The target is a DUF59 domain-containing protein from unclassified Candidatus Peregrinibacteria: MPAKKTKTSKAKKEFPRPKAQRTEPYWKELNKVIDPELNIGLVDLGLIYDIDVRKDGSAVVVMTLTTPSCPVGPQLISDVEDKMLLQKDIKKVCTEIVWDPFWSDEMVDPAIKAMIWGD

The starting binder is a nanobody, numbered sequentially along its chain: QVQLVESGGGLVRTGGSLRLSCAASGSISSNRFTKWYRQAPGLQREWIATIYNNVLIKYASSVEGRFTGSRENEETVYLYLNNLEPEDTAVYYCEVIIKSTGESYWGQGTQVTVSS

In silico complex, binder last:
Amino acid sequence: MPAKKTKTSKAKKEFPRPKAQRTEPYWKELNKVIDPELNIGLVDLGLIYDIDVRKDGSAVVVMTLTTPSCPVGPQLISDVEDKMLLQKDIKKVCTEIVWDPFWSDEMVDPAIKAMIWGD
Amino acid sequence: QVQLVESGGGLVRTGGSLRLSCAASGSISSNRFTKWYRQAPGLQREWIATIYNNVLIKYASSVEGRFTGSRENEETVYLYLNNLEPEDTAVYYCEVIIKSTGESYWGQGTQVTVSS
Repeated sequence: MPAKKTKTSKAKKEFPRPKAQRTEPYWKELNKVIDPELNIGLVDLGLIYDIDVRKDGSAVVVMTLTTPSCPVGPQLISDVEDKMLLQKDIKKVCTEIVWDPFWSDEMVDPAIKAMIWGD
Repeated sequence: QVQLVESGGGLVRTGGSLRLSCAASGSISSNRFTKWYRQAPGLQREWIATIYNNVLIKYASSVEGRFTGSRENEETVYLYLNNLEPEDTAVYYCEVIIKSTGESYWGQGTQVTVSS
């Protein structure tokens, strides 16, 4: 039986979760939360790194901000939590703010990036 | 004492309308989400709507366009049921979830019966 590529005990999921692996409906719903400075949905902007929903209705949203000093950060976090709590099976939400990797414009959805910064 | 009371159920003809209410009393935080469910005889309970305020609302596809939620004061959330069909016959329940803690409270249910 081939060993799973078991990393060291500190091995972590890689963030952001690859787009092909985002099968849950919550990604579309969180993309309805708009960053007010850039006017782009948070999933398209690349700010949502992972969504983990358990059968008991608890959810953890792993996300980042464009900078650590983002003045709208607290409101975005609250908006993410509110959007999740609207969902059918969600009863409790926690957000986890991470800085590894730091956000960059390379994380923006390619179609959106082309539209906003394209040639 | 904390109490949730659903009301507004009753008997109505096909095509008719009802207004359900979910009233929270006592020390329940007003920063809360109200979820509506229904359970028809012999079926599993079905989520139908979640309401935070008059802007943050989500509906199940089975009722979207016919049912409208609103929060008209700190204590009461309404669910307006329009264009009712016999298939909407069920006991309707509200659940309140406190945003800060995830604690939930349930009402006892109100019967909606839609006749042909």

The site comprises the target's helical residues Glu29, Asp82, Leu85 and Leu86, loop residues Gln87, Lys88, Ile90 and Lys91, and strand residue Lys92. Initially, the binder's Phe33, Thr50 and Leu56 gather around Leu86, its Lys35 hydrogen bonds to the target backbone, and its Lys58, Glu95 and Lys99 form salt bridges with Glu29, Lys91 and Asp82, respectively. All structures and outcomes here are computed, with binding inferred from models of the complex rather than measured. Each variant is compared with the template, the best design so far.

The F33H+K35Y+I97L change greatly decreases predicted affinity, leaving no reliable pose. In the template, CDR1 residue Phe33 rests against the target's Asp82, Leu85 and Leu86, while Lys35 hydrogen bonds to the backbone of Leu85, Gln87 and Ile90. Tyrosine probably cannot mimic an ammonium group among backbone carbonyls, although the edits cannot be separated.

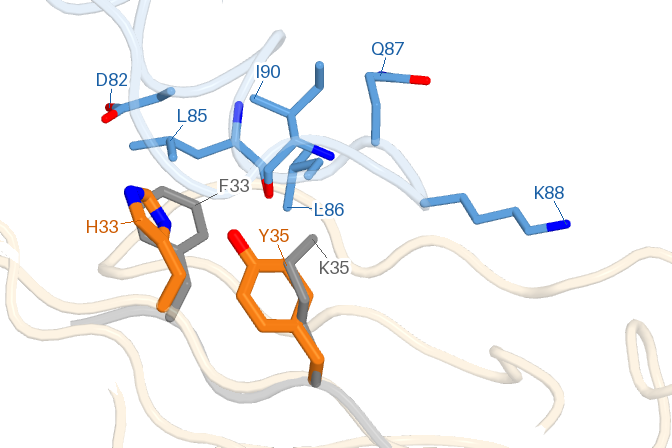
K35Y and F33H on the template's pose near target Leu85, Leu86 and Ile90, with old side chains gray, new ones orange and target residues blue. Each close-up shows one of several predicted models, with close polar atoms joined by dashes; the text counts only contacts that most of the models share.

With R32K+S104D included, the binder is expected to outbind the template. Neither CDR1 position 32 nor CDR3 position 104 touches the target consistently before or after, so the contacts do not explain the gain. Both edits are carried forward.

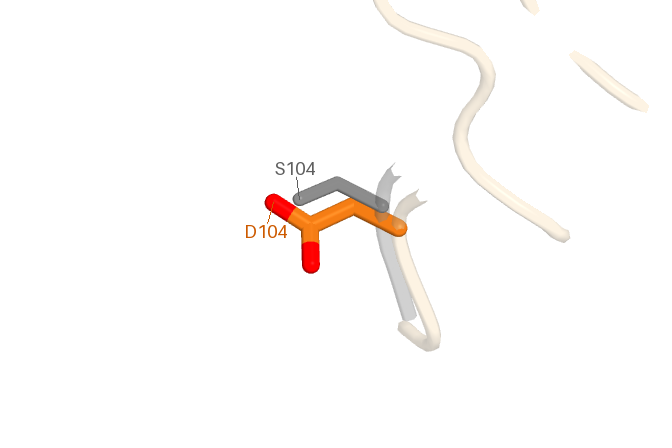
S104D, with no target residue close enough to draw.

I57P+I97M+G102P likely makes a much looser binder, with no dependable pose. The template's Ile97, in CDR3, lies against the target's Lys91, while Ile57 and Gly102 only graze Leu86 and Lys91, respectively. The prolines may distort CDR2 and CDR3, or methionine may fit poorly.

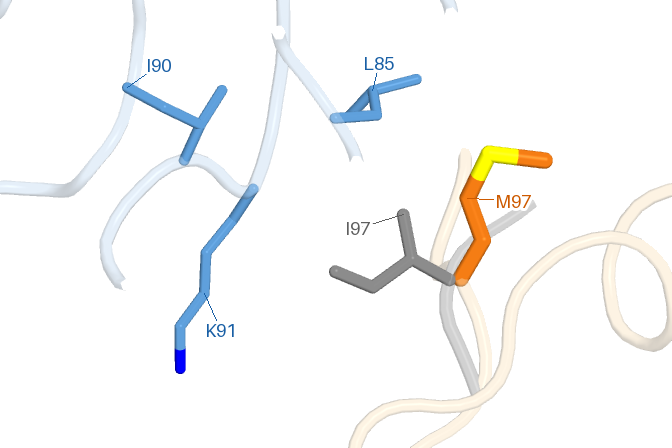
I97M on the template's pose, beside target Leu85, Ile90 and Lys91.

The F33E+Y52F+I57K change sharply lowers predicted affinity, and the binder's placement becomes uncertain. Its Tyr52 and Ile57 make only glancing contact with the target's Leu86 in the template. The likelier culprit is Glu33, which would put a negative charge beside the target's leucines and acidic Asp82.

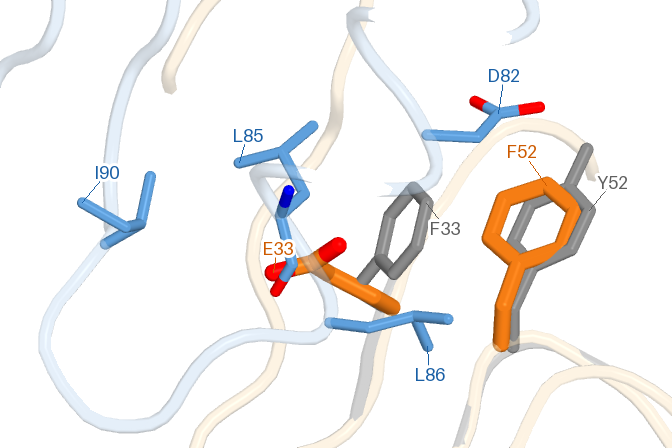
F33E and Y52F on the template's pose, near target Asp82, Leu85 and Leu86.

A binder carrying F33S+T50V+K99R is predicted to fall far short of the template and has no trustworthy pose. Serine lacks the packing surface of Phe33, and valine lacks the hydroxyl with which Thr50 presumably bonds to the target's Leu86 backbone. Arginine keeps the charge of Lys99 but may not reproduce its contacts with the target's Ser78, Asp82 and Leu85.

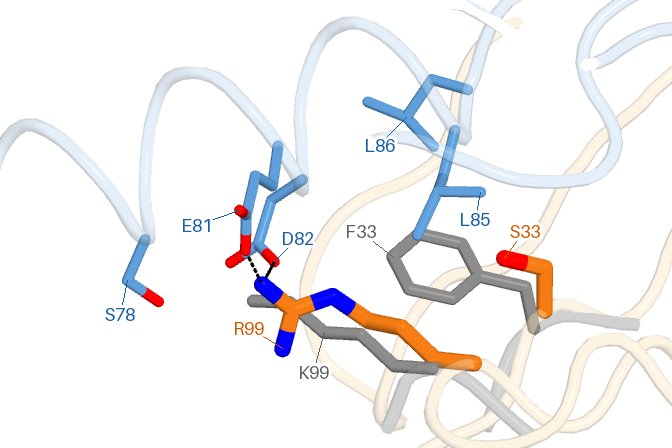
K99R and F33S, with target Ser78, Asp82, Leu85 and Leu86.

F33P+T50P+L56A likely loosens binding greatly, and no convincing complex emerges. All three original side chains contact the target's Leu86, so replacing them together plausibly uncovers it. The prolines could also disturb the binder's strands.

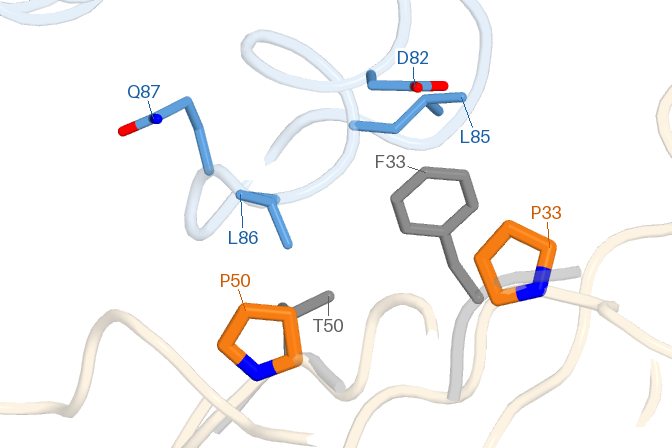
F33P and T50P on the template's pose, near target Leu85, Leu86 and Gln87.

The K32Y+F33V+K58E change causes a large drop in predicted affinity, without a settled pose. The template's Lys58, in CDR2, pairs with the target's Glu29 and lies along Leu86 and Gln87. Glutamate would turn that attraction into repulsion, while Val33 offers less surface than phenylalanine.

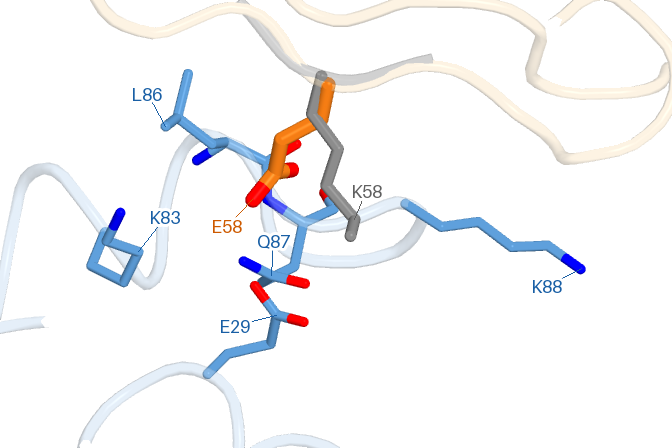
K58E on the template's pose, near target Glu29, Leu86 and Gln87.

With T50V+Y52R+G102N, the binder is expected to underperform the template badly. Its Val50 still meets the target's Leu86 but makes no backbone hydrogen bond, Arg52 only brushes Asp82, and Asn102 reaches Lys92. Its Lys35 also loses the bond to Leu85, and Lys58 trades packing on Leu86 and Gln87 for a hydrogen bond to Gln87. The new contacts apparently cannot repay these losses.

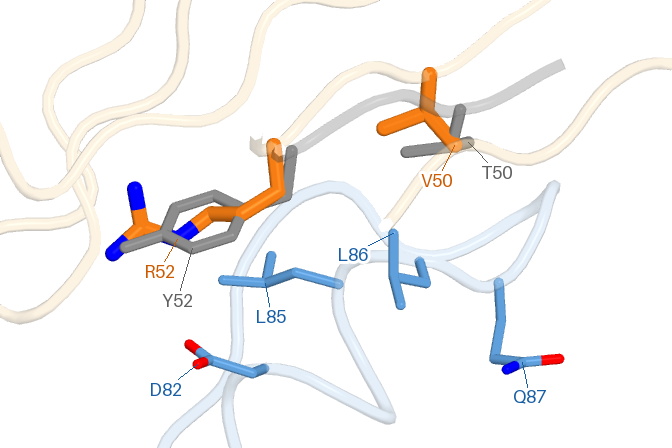
T50V and Y52R, with target Asp82, Leu85, Leu86 and Gln87.

S30N+L56G+I98D likely makes the binder tighter than the template. Glycine gives up most of the contact between CDR2 position 56 and the target's Leu86, and positions 30 and 98 make no lasting contact. However, the binder's Lys99 gains a salt bridge with the target's Glu81, which may contribute. All three edits join the template.

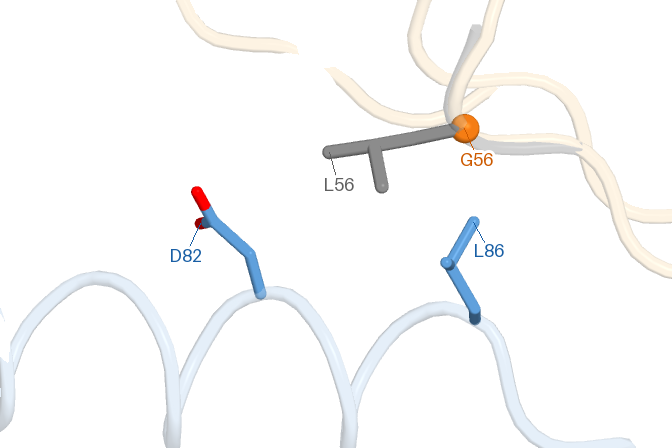
L56G, with target Asp82 and Leu86.

The I97Q+K99N change reduces predicted affinity severely and leaves the pose unresolved. Asparagine is short and neutral, so it cannot keep the salt bridges from Lys99 to the target's Glu81 and Asp82. Glutamine may also suit the aliphatic stem of the target's Lys91 less well than Ile97 does.

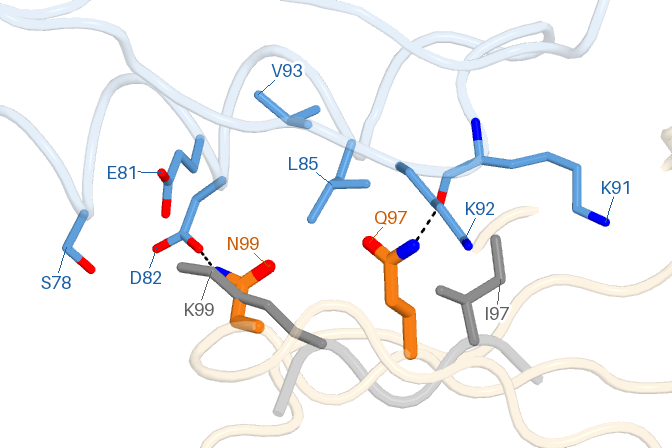
K99N and I97Q, with target Glu81, Asp82, Leu85 and Lys91.

As long as Y52F+G56I+I97V is included, the binder is predicted to trail the template by far, with no credible pose. The template's Tyr52 and Gly56 only skim the target around Leu86, while Ile97 packs against Lys91. Branched bulk at 56 or shorter reach at 97 may matter, but the contacts leave the cause open.

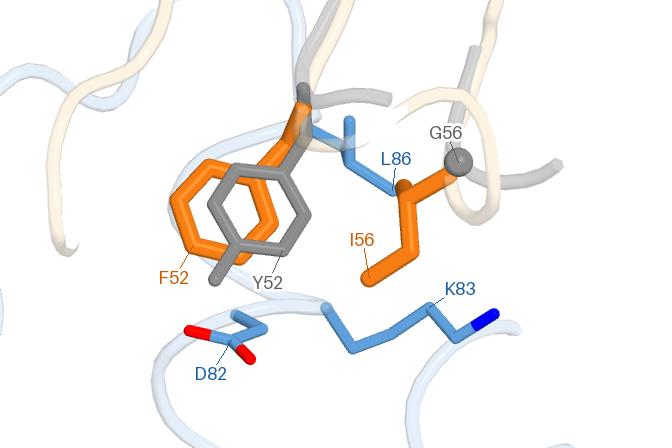
Y52F and G56I on the template's pose, near target Asp82, Lys83 and Leu86.

F33M+T50I+Y52F likely yields a far weaker binder, which cannot be placed reliably. The new side chains are all hydrophobic, yet the variant gives up the flat ring of Phe33 and the hydroxyl of Thr50. This suggests that the target's leucine patch requires shape and hydrogen bonding as well as nonpolar surface.

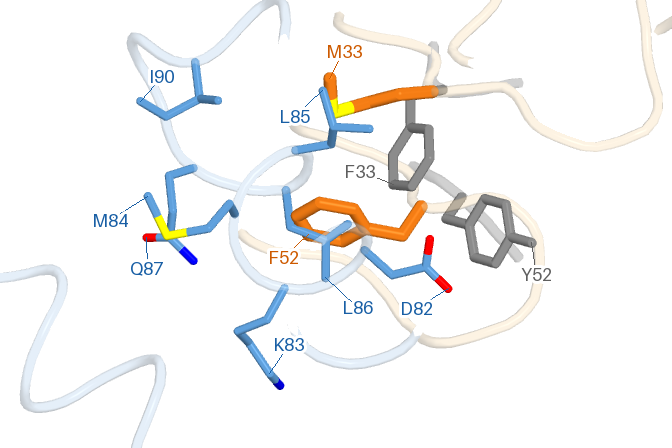
Y52F and F33M on the template's pose, near target Asp82, Leu85 and Leu86.

The N30S+K58L+D104S change decreases predicted affinity substantially. The pose shifts, and Leu58 keeps none of the lysine's contacts with the target's Glu29, Leu86 and Gln87. As with Glu58, losing the positive charge is a plausible cause, although the reversions at 30 and 104, the latter ending a faint contact with Lys91, may share responsibility.

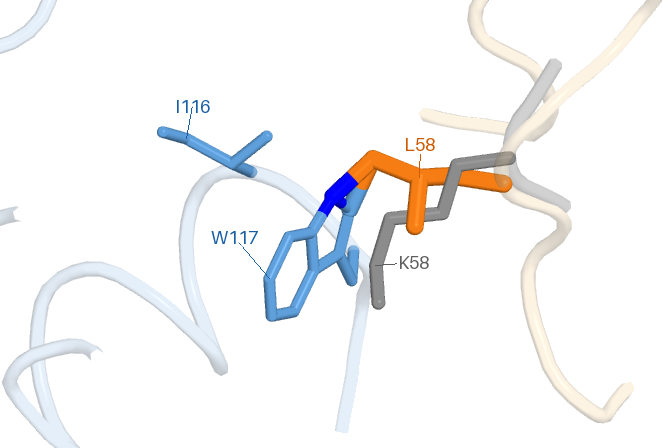
K58L, with the old binder laid onto the new pose, near target Ile116 and Trp117.

With F33V+K35Y, the binder is expected to perform far below the template, and its pose is undetermined. These edits remove both the ring lying over the target's leucines and the amine that bonds to the adjacent backbone. At least one of these CDR1 features therefore appears important.

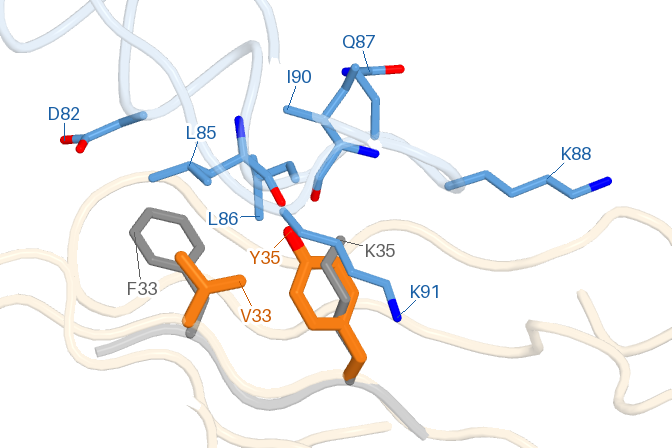
K35Y and F33V on the template's pose, near target Leu85, Leu86, Gln87 and Ile90.

T34F+Y52L+V55D likely tightens binding relative to the template. Where Tyr52 only grazed the target, Leu52 fits against Asp82, Leu85 and Leu86. The binder's Phe33 leaves Asp82 and Leu86 and gains Lys91, with which Asp104 now forms a salt bridge as Glu95 packs less closely. This repacking may explain the gain, though Phe34 and Asp55, which make no stable contact, could act indirectly. All three edits are retained.

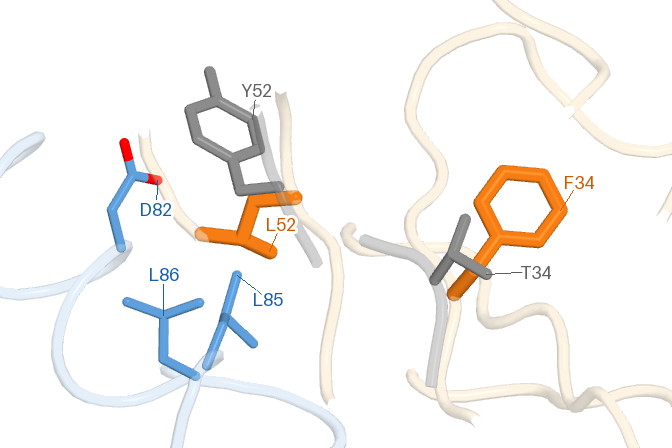
Y52L and T34F, with target Asp82, Leu85 and Leu86.

The N30S+L52Y+G56L change, which restores three starting residues, strongly decreases predicted affinity. Tyr52 keeps contact with the target's Asp82 but loses Leu85 and Leu86. The binder's Leu56 packs against Asp82 and Leu86, and Lys99 regains its salt bridge with Asp82, yet these do not compensate. The result supports leucine at 52 without isolating it.

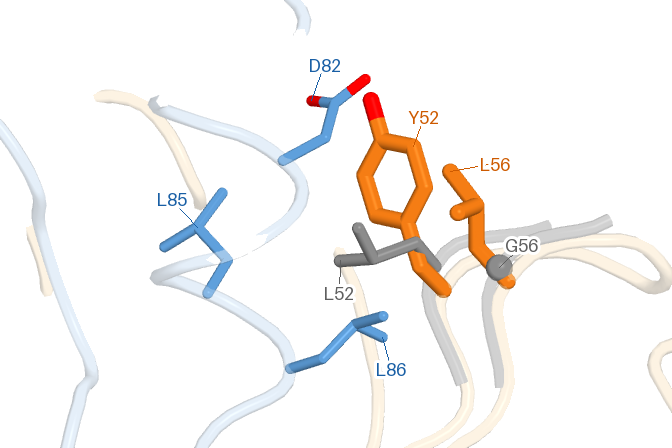
L52Y and G56L, with target Asp82, Leu85 and Leu86.

The best design overall carries S30N+R32K+T34F+Y52L+V55D+L56G+I98D+S104D, has a confidently modelled interface, and is predicted to bind far better than the starting nanobody: QVQLVESGGGLVRTGGSLRLSCAASGSISNNKFFKWYRQAPGLQREWIATILNNDGIKYASSVEGRFTGSRENEETVYLYLNNLEPEDTAVYYCEVIDKSTGEDYWGQGTQVTVSS

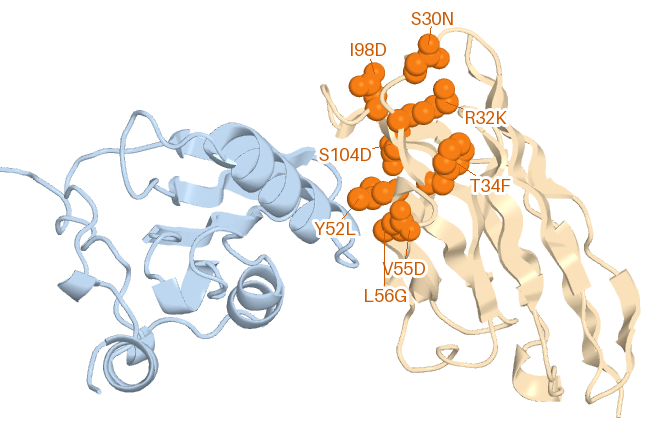
The final complex, with the target pale blue, the binder pale orange and side chains that differ from the start as orange spheres.

The predictions favor a binder that covers the target's Leu85 and Leu86 with well-fitted nonpolar side chains, here Phe33 and Leu52, with glycine alongside at 56. They favor hydrogen bond donors, Lys35 and Thr50, for the backbone from Leu85 to Ile90, and Trp47 against Lys88. Charges are best matched locally, with the binder's Lys58 facing Glu29, and its Glu95 and Asp104 facing Lys91, against which Ile97 also packs. Lys99 remains against Leu85, although its salt bridges are absent from the final model.

The predictions disfavor replacing the ring at 33, the lysines at 35, 58 and 99, the hydroxyl at 50 or the isoleucine at 97, as well as introducing prolines near the interface. Because every variant combines edits, these preferences are inferred from recurring patterns rather than established position by position.